The binder covers a mostly helical surface of an acyl carrier protein from Nocardia, where a nonpolar patch is bordered by loops and acidic side chains.

Target sequence: MRTLVLAQQGALVVDWLTARVADHLDRSARDIDPTLPLAELGLDSVSAVNICGEIEDEWDLDLDPTIVFEYPTILDLAVYITDQVADRLGLAA

Starting minibinder, 76 residues: MSKEEAFDTLRRLVDEGASAEELRRTVERFIEEVPGSARVIISFGILLAILEQPQWRHWRRRAVDILERMVERAEQ

In silico complex, binder last:
């Protein structure tokens, strides 16, 4: 049960992040490459900080805005965020 | 099967042009069979989400590589 919940949570975070990035870039989510660094997608630093705040609000996390440099792609961020959410909720096994 | 062997298999299948359906079945099997941390499970779940998006088929190999790298980082 926890295994399926963790896998499903990771999928949800990817979809959510892709949509948020697409919105900030005024692009279709279908056109966002989740394997490229956010800077190469064209996201400026103001938008990156705003997305960090949105992550905090959506997932009830406390994040340093510099994580977007440490985890520069949507996939990097999705693993990190899901890991933090799972850890906070005691879903990590 | 080790997590390294699992990612090697996925990389090989993607390089050989395996269908999204074959890749999905393989990942679903790995979620049940590969011993691993939460990050391993999360990475496989993310890969399933990527496979559901046909427009992302050209980026599957990079996705596998990124997810493996994230799994190899130290966990909490």
């Amino acid at each position: 049960m926890r295994t399926l919940v963790l896998a499903q949570q990771g999928a949800l975070v990817v979809d959510w992040l892709t949509a948020r990035v697409a919105d900030h870039l005024d692009r279709s989510a279908r056109d966002i490459d989740p394997t490229l660094p956010l800077a190469e997608l064209g996201l400026d630093s103001v938008s990156a900080v705003n997305i960090c705040g949105e992550i905090e609000d959506e997932w009830d996390l406390d994040l340093d805005p510099t994580i977007v440099f440490e985890y520069p792609t949507i996939l990097d961020l999705a693993v990190y965020i899901t890991d933090q959410v799972a850890d906070r909720l005691g879903l990590a096994a | 099967m080790s997590k390294e062997e699992a990612f090697d298999t996925l990389r090989r299948l993607v390089d050989e042009g395996a269908s999204a359906e074959e890749l999905r079945r393989t990942v679903e099997r790995f979620i049940e069979e590969v011993p691993g941390s939460a990050r391993v499970i999360i990475s496989f779940g993310i890969l399933l989400a990527i496979l559901e998006q046909p427009q992302w088929r050209h980026w599957r190999r990079r996705a596998v590589d990124i997810l493996e790298r994230m799994v190899e980082r130290a966990e909490q």

Every structure and binding effect described here is computed, with nothing measured. Each variant makes one binder mutation in the working design, meaning the best design so far, and is compared with it.

Problem: What does I41->T, in binder helix 3, do?

Solution: Predicted affinity holds steady, and isoleucine stays. Threonine, though smaller and more polar, reaches the same target residues, T3, L6 and A7.

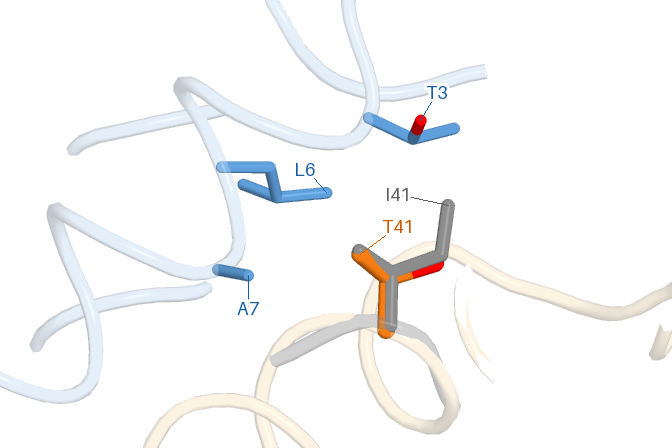
I41->T beside target T3, L6 and A7, with the old side chain gray, the new one orange and the target's residues blue. The close-ups each come from a single predicted structure, whose polar contacts are dashed; the text goes by what most predictions agree on, which may be fewer bonds.

Problem: How does R39->T, also in helix 3, fare?

Solution: It is predicted to boost binding and joins the working design. Arginine touches target V79 and forms a salt bridge with D83, whereas threonine rests against D83 and hydrogen-bonds to it. The shorter side chain may let the binder settle better, since binder A38 gains target L6 and binder R73 pairs with target E70.

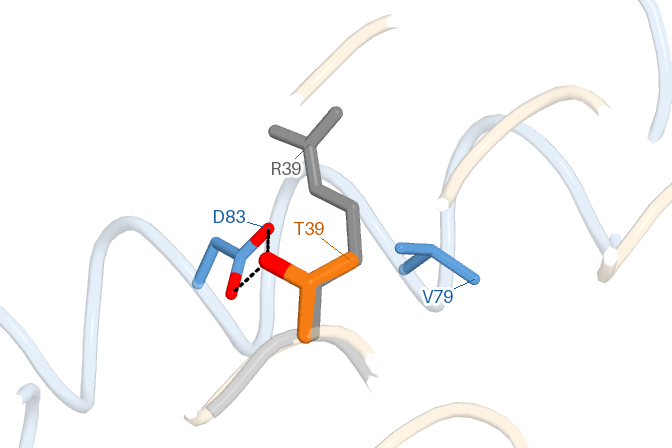
R39->T with target V79 and D83.

Problem: Does M70->V in helix 4 matter?

Solution: The variant scores level with the working design, so methionine remains. Valine keeps target D76 and V79 but loses Y71, a contact that seems dispensable.

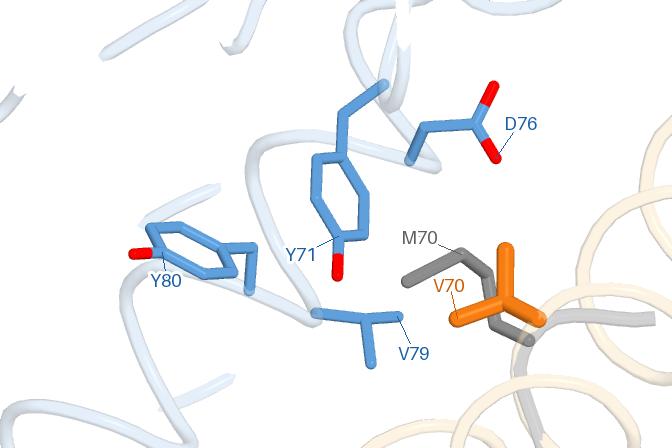
M70->V among target Y71, D76, V79 and Y80.

Problem: What follows from I41->V?

Solution: Predicted affinity is about the same, and the mutation is set aside. Valine, one carbon smaller, still covers target T3, L6 and A7, although binder A38 slips off L6.

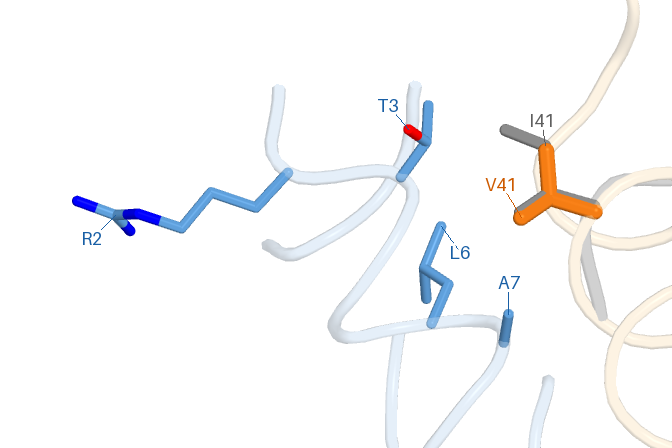
I41->V near target T3, L6 and A7.

Problem: How does T39->N compare?

Solution: Predicted affinity falls, so threonine is retained. Asparagine touches target D83 without the hydrogen bond, and binder A38 loses target L6. Polarity alone seems insufficient, and the placement of threonine's hydroxyl probably matters.

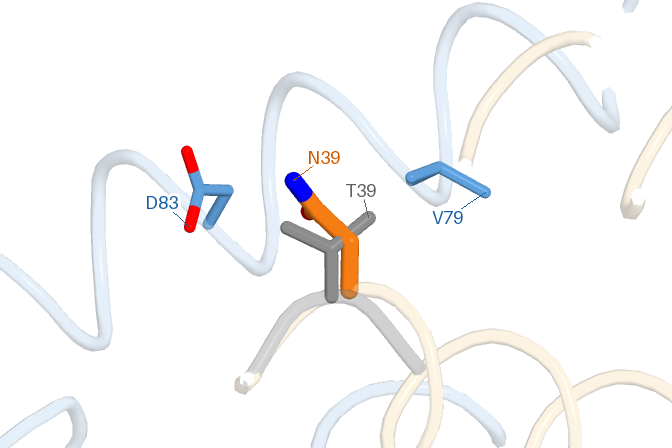
T39->N with target V79 and D83.

Problem: What happens with I41->Y?

Solution: Predicted affinity rises, and tyrosine is carried forward. It keeps target T3 and L6 and gives up A7, while binder I31 now meets both T3 and A7. Binder W56 also shifts its hydrogen bond from the backbone of target I32 to that of R30. The ring may seat the binder in a way that brings helix 2 into the interface.

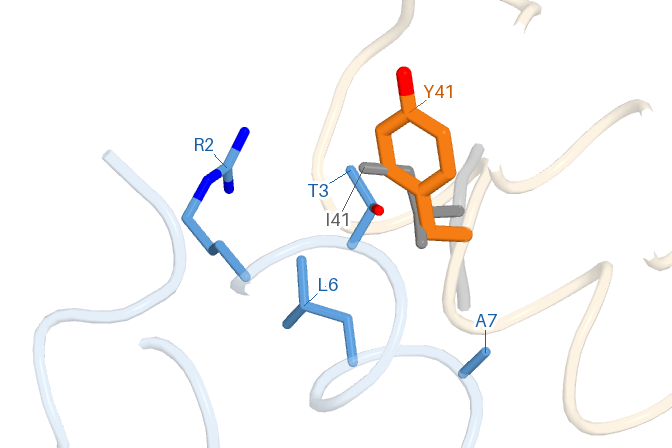
I41->Y near target T3, L6 and A7.

Problem: What is the effect of I31->S in helix 2?

Solution: It is predicted to diminish binding sharply, and isoleucine stays. Isoleucine lies against target T3 and A7, while serine only grazes T3. Losing this nonpolar cover is the likely cost, though hydrogen bonds from the binder's loop also change.

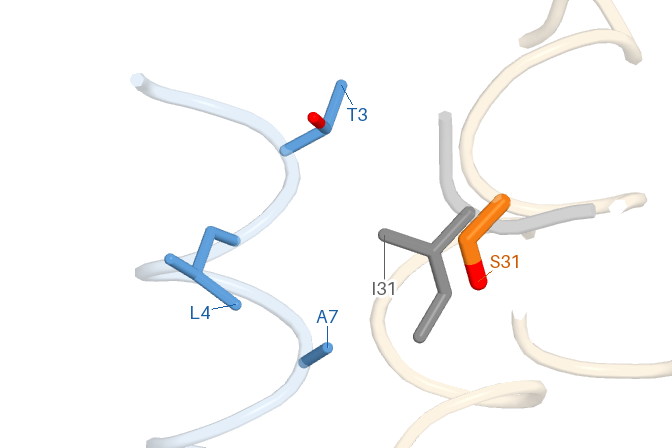
I31->S beside target T3, L4 and A7.

Problem: Where does A49->I, in helix 3, rank?

Solution: It scores below the working design and is dropped. Alanine touches only target A11. Isoleucine adds V14, but binder I31 loses target A7, suggesting that a bulky branch near the backbone disturbs packing elsewhere.

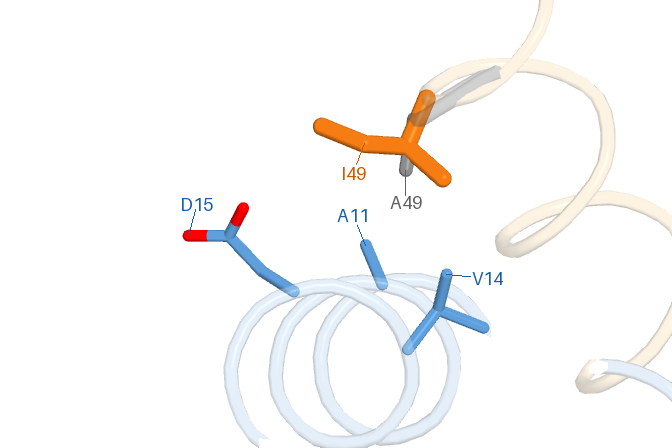
A49->I facing target A11, V14 and D15.

Problem: And A49->R at the same position?

Solution: Predicted affinity hardly moves, so alanine remains. Arginine extends beyond target A11 to V14 and forms a salt bridge with D15. Its flexible chain may fit more easily than isoleucine, while the cost of shedding water may cancel the gain from pairing charges.

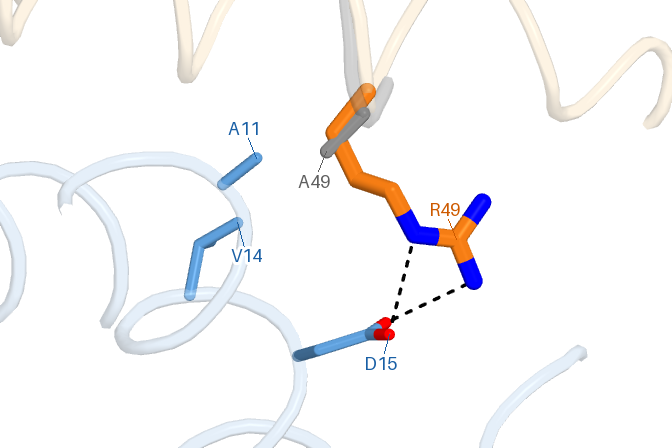
A49->R facing target A11, V14 and D15.

Problem: What comes of I42->F in helix 3?

Solution: The mutation is computed to be neutral and is not kept. Phenylalanine retains target L6, T82 and D83 and adds A86. Gains and losses elsewhere may balance: binder L67 reaches target L75, for example, while binder Q55 leaves target R30.

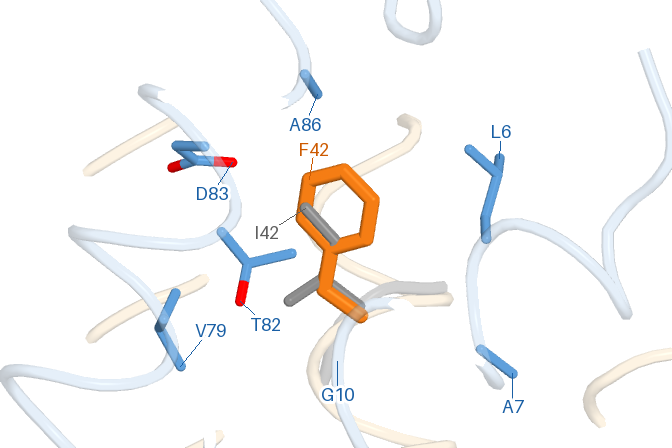
I42->F among target L6, T82, D83 and A86.

Problem: How does the design respond to I46->V in helix 3?

Solution: Predicted binding is essentially unchanged, and isoleucine stays. Valine holds target G10 and V14 but no longer reaches A78 or V79. Binder I42 picks up V79, which may compensate.

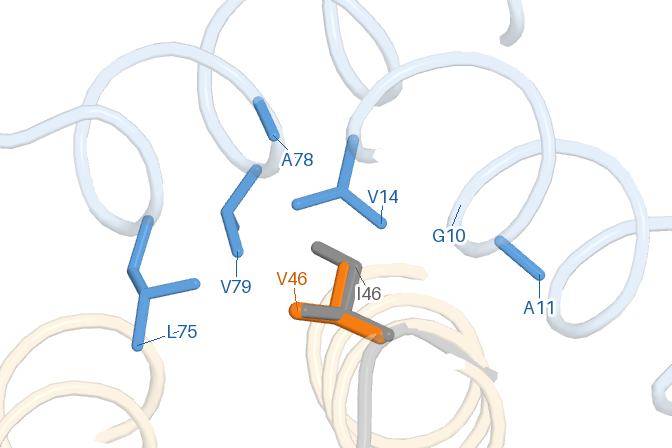
I46->V with target G10, V14, A78 and V79.

Problem: What does W59->E in helix 4 do?

Solution: Predicted affinity increases, and glutamate enters the working design. Tryptophan lies along target I32, D33 and P34 and hydrogen-bonds to D33. Glutamate gives this up and puts a negative charge near D33, so its own contacts do not explain the result. Removing the large ring may help neighbors settle: binder I50 gains target P34, and binder W56 gains target D31 and I32 while losing T18 and R30.

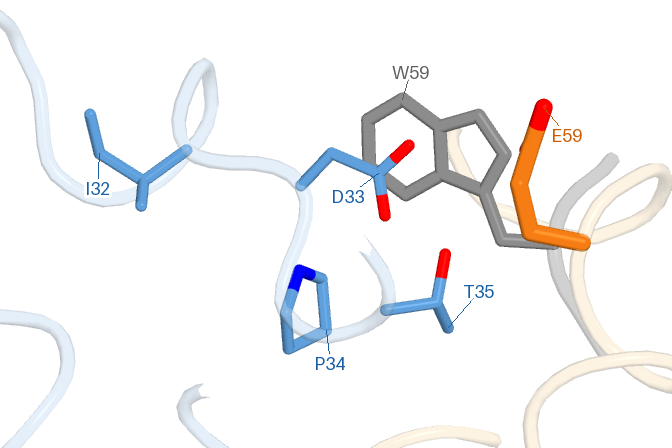
W59->E beside target I32, D33, P34 and T35.

Problem: Does R73->S, near the end of helix 4, make a difference?

Solution: The variant scores on a par with the working design, which keeps arginine. Arginine touches target Y71 and hydrogen-bonds to the backbone of E70, while serine makes no lasting contact. These interactions at the rim apparently contribute little.

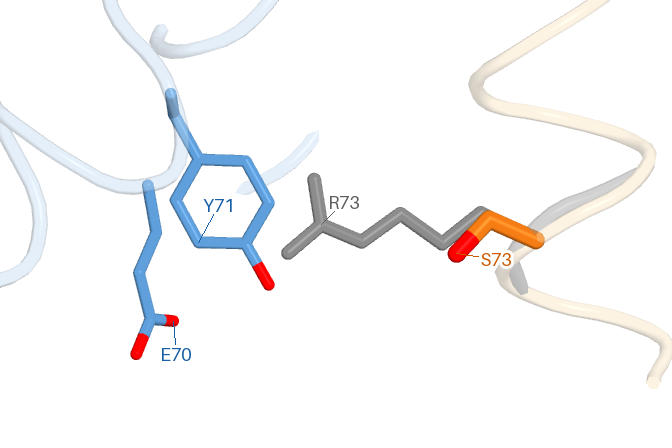
R73->S with target E70 and Y71.

Problem: How does Y41->F fare?

Solution: Predicted affinity stays about level, and tyrosine is retained. Both rings rest on target T3 and L6. Since threonine and valine only match isoleucine here, tyrosine's advantage probably comes from the aromatic ring, with little owed to the hydroxyl.

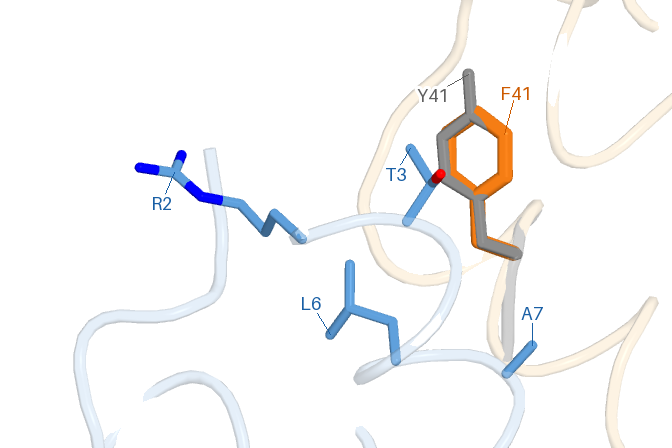
Y41->F near target T3, L6 and A7.

Problem: What results from R62->N in helix 4?

Solution: No clear change in binding is predicted, so arginine remains. Asparagine still touches target T35 but loses the hydrogen bond to it. That bond may be worth little, or a new contact between binder L67 and target L75 may offset the loss.

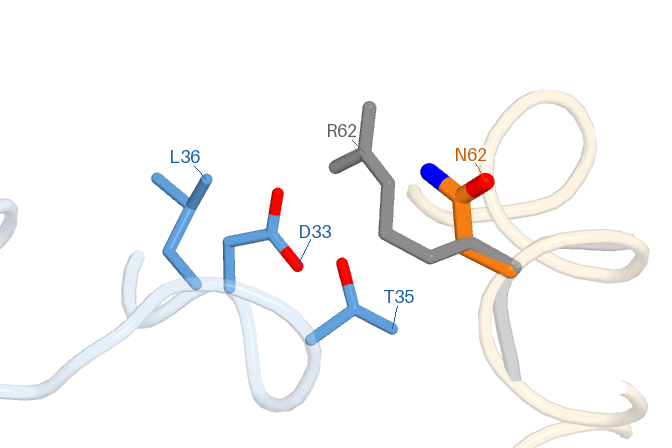
R62->N beside target D33, T35 and L36.

Problem: What happens with I46->Y?

Solution: It is computed to be strongly unfavorable and is discarded. Isoleucine fits among target G10, V14, A78 and V79, but the tyrosine variant cannot be placed reliably on the target, so its contacts are unknown. As valine is tolerated, the ring is plausibly too large for this space between target helices.

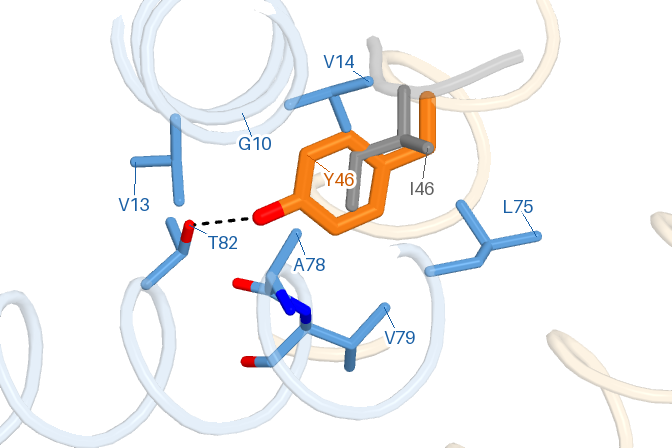
I46->Y with target G10, V14, A78 and V79.

The best design overall carries R39->T, I41->Y and W59->E. It scores far above the start in predicted binding, and its interface is modelled with confidence.

Final sequence: MSKEEAFDTLRRLVDEGASAEELRRTVERFIEEVPGSATVYISFGILLAILEQPQWRHERRRAVDILERMVERAEQ

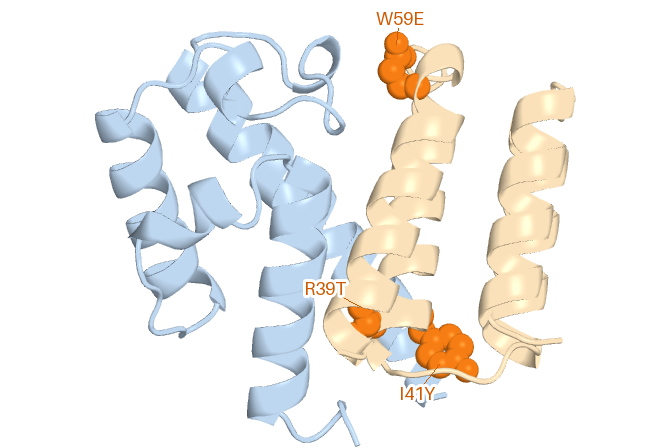
The final complex, with the target pale blue, the binder pale orange and side chains that differ from the start as orange spheres.

Against this target, the predictions favor a nonpolar core from binder helices 2 and 3. Isoleucine at binder position 31 covers target T3 and A7, and an aromatic ring at 41 lies on target T3 and L6. Position 42 accepts isoleucine or phenylalanine, while 46 suits a compact aliphatic side chain against target G10 and V14.

Around that core, they favor threonine at binder position 39, hydrogen-bonded to target D83, and glutamate over tryptophan at 59, for reasons that remain uncertain. Alanine or arginine serves at 49, and positions 62, 70 and 73 each tolerate the smaller residue tried. The choices predicted to diminish binding are asparagine at 39, isoleucine at 49 and, most severely, serine at 31 or tyrosine at 46.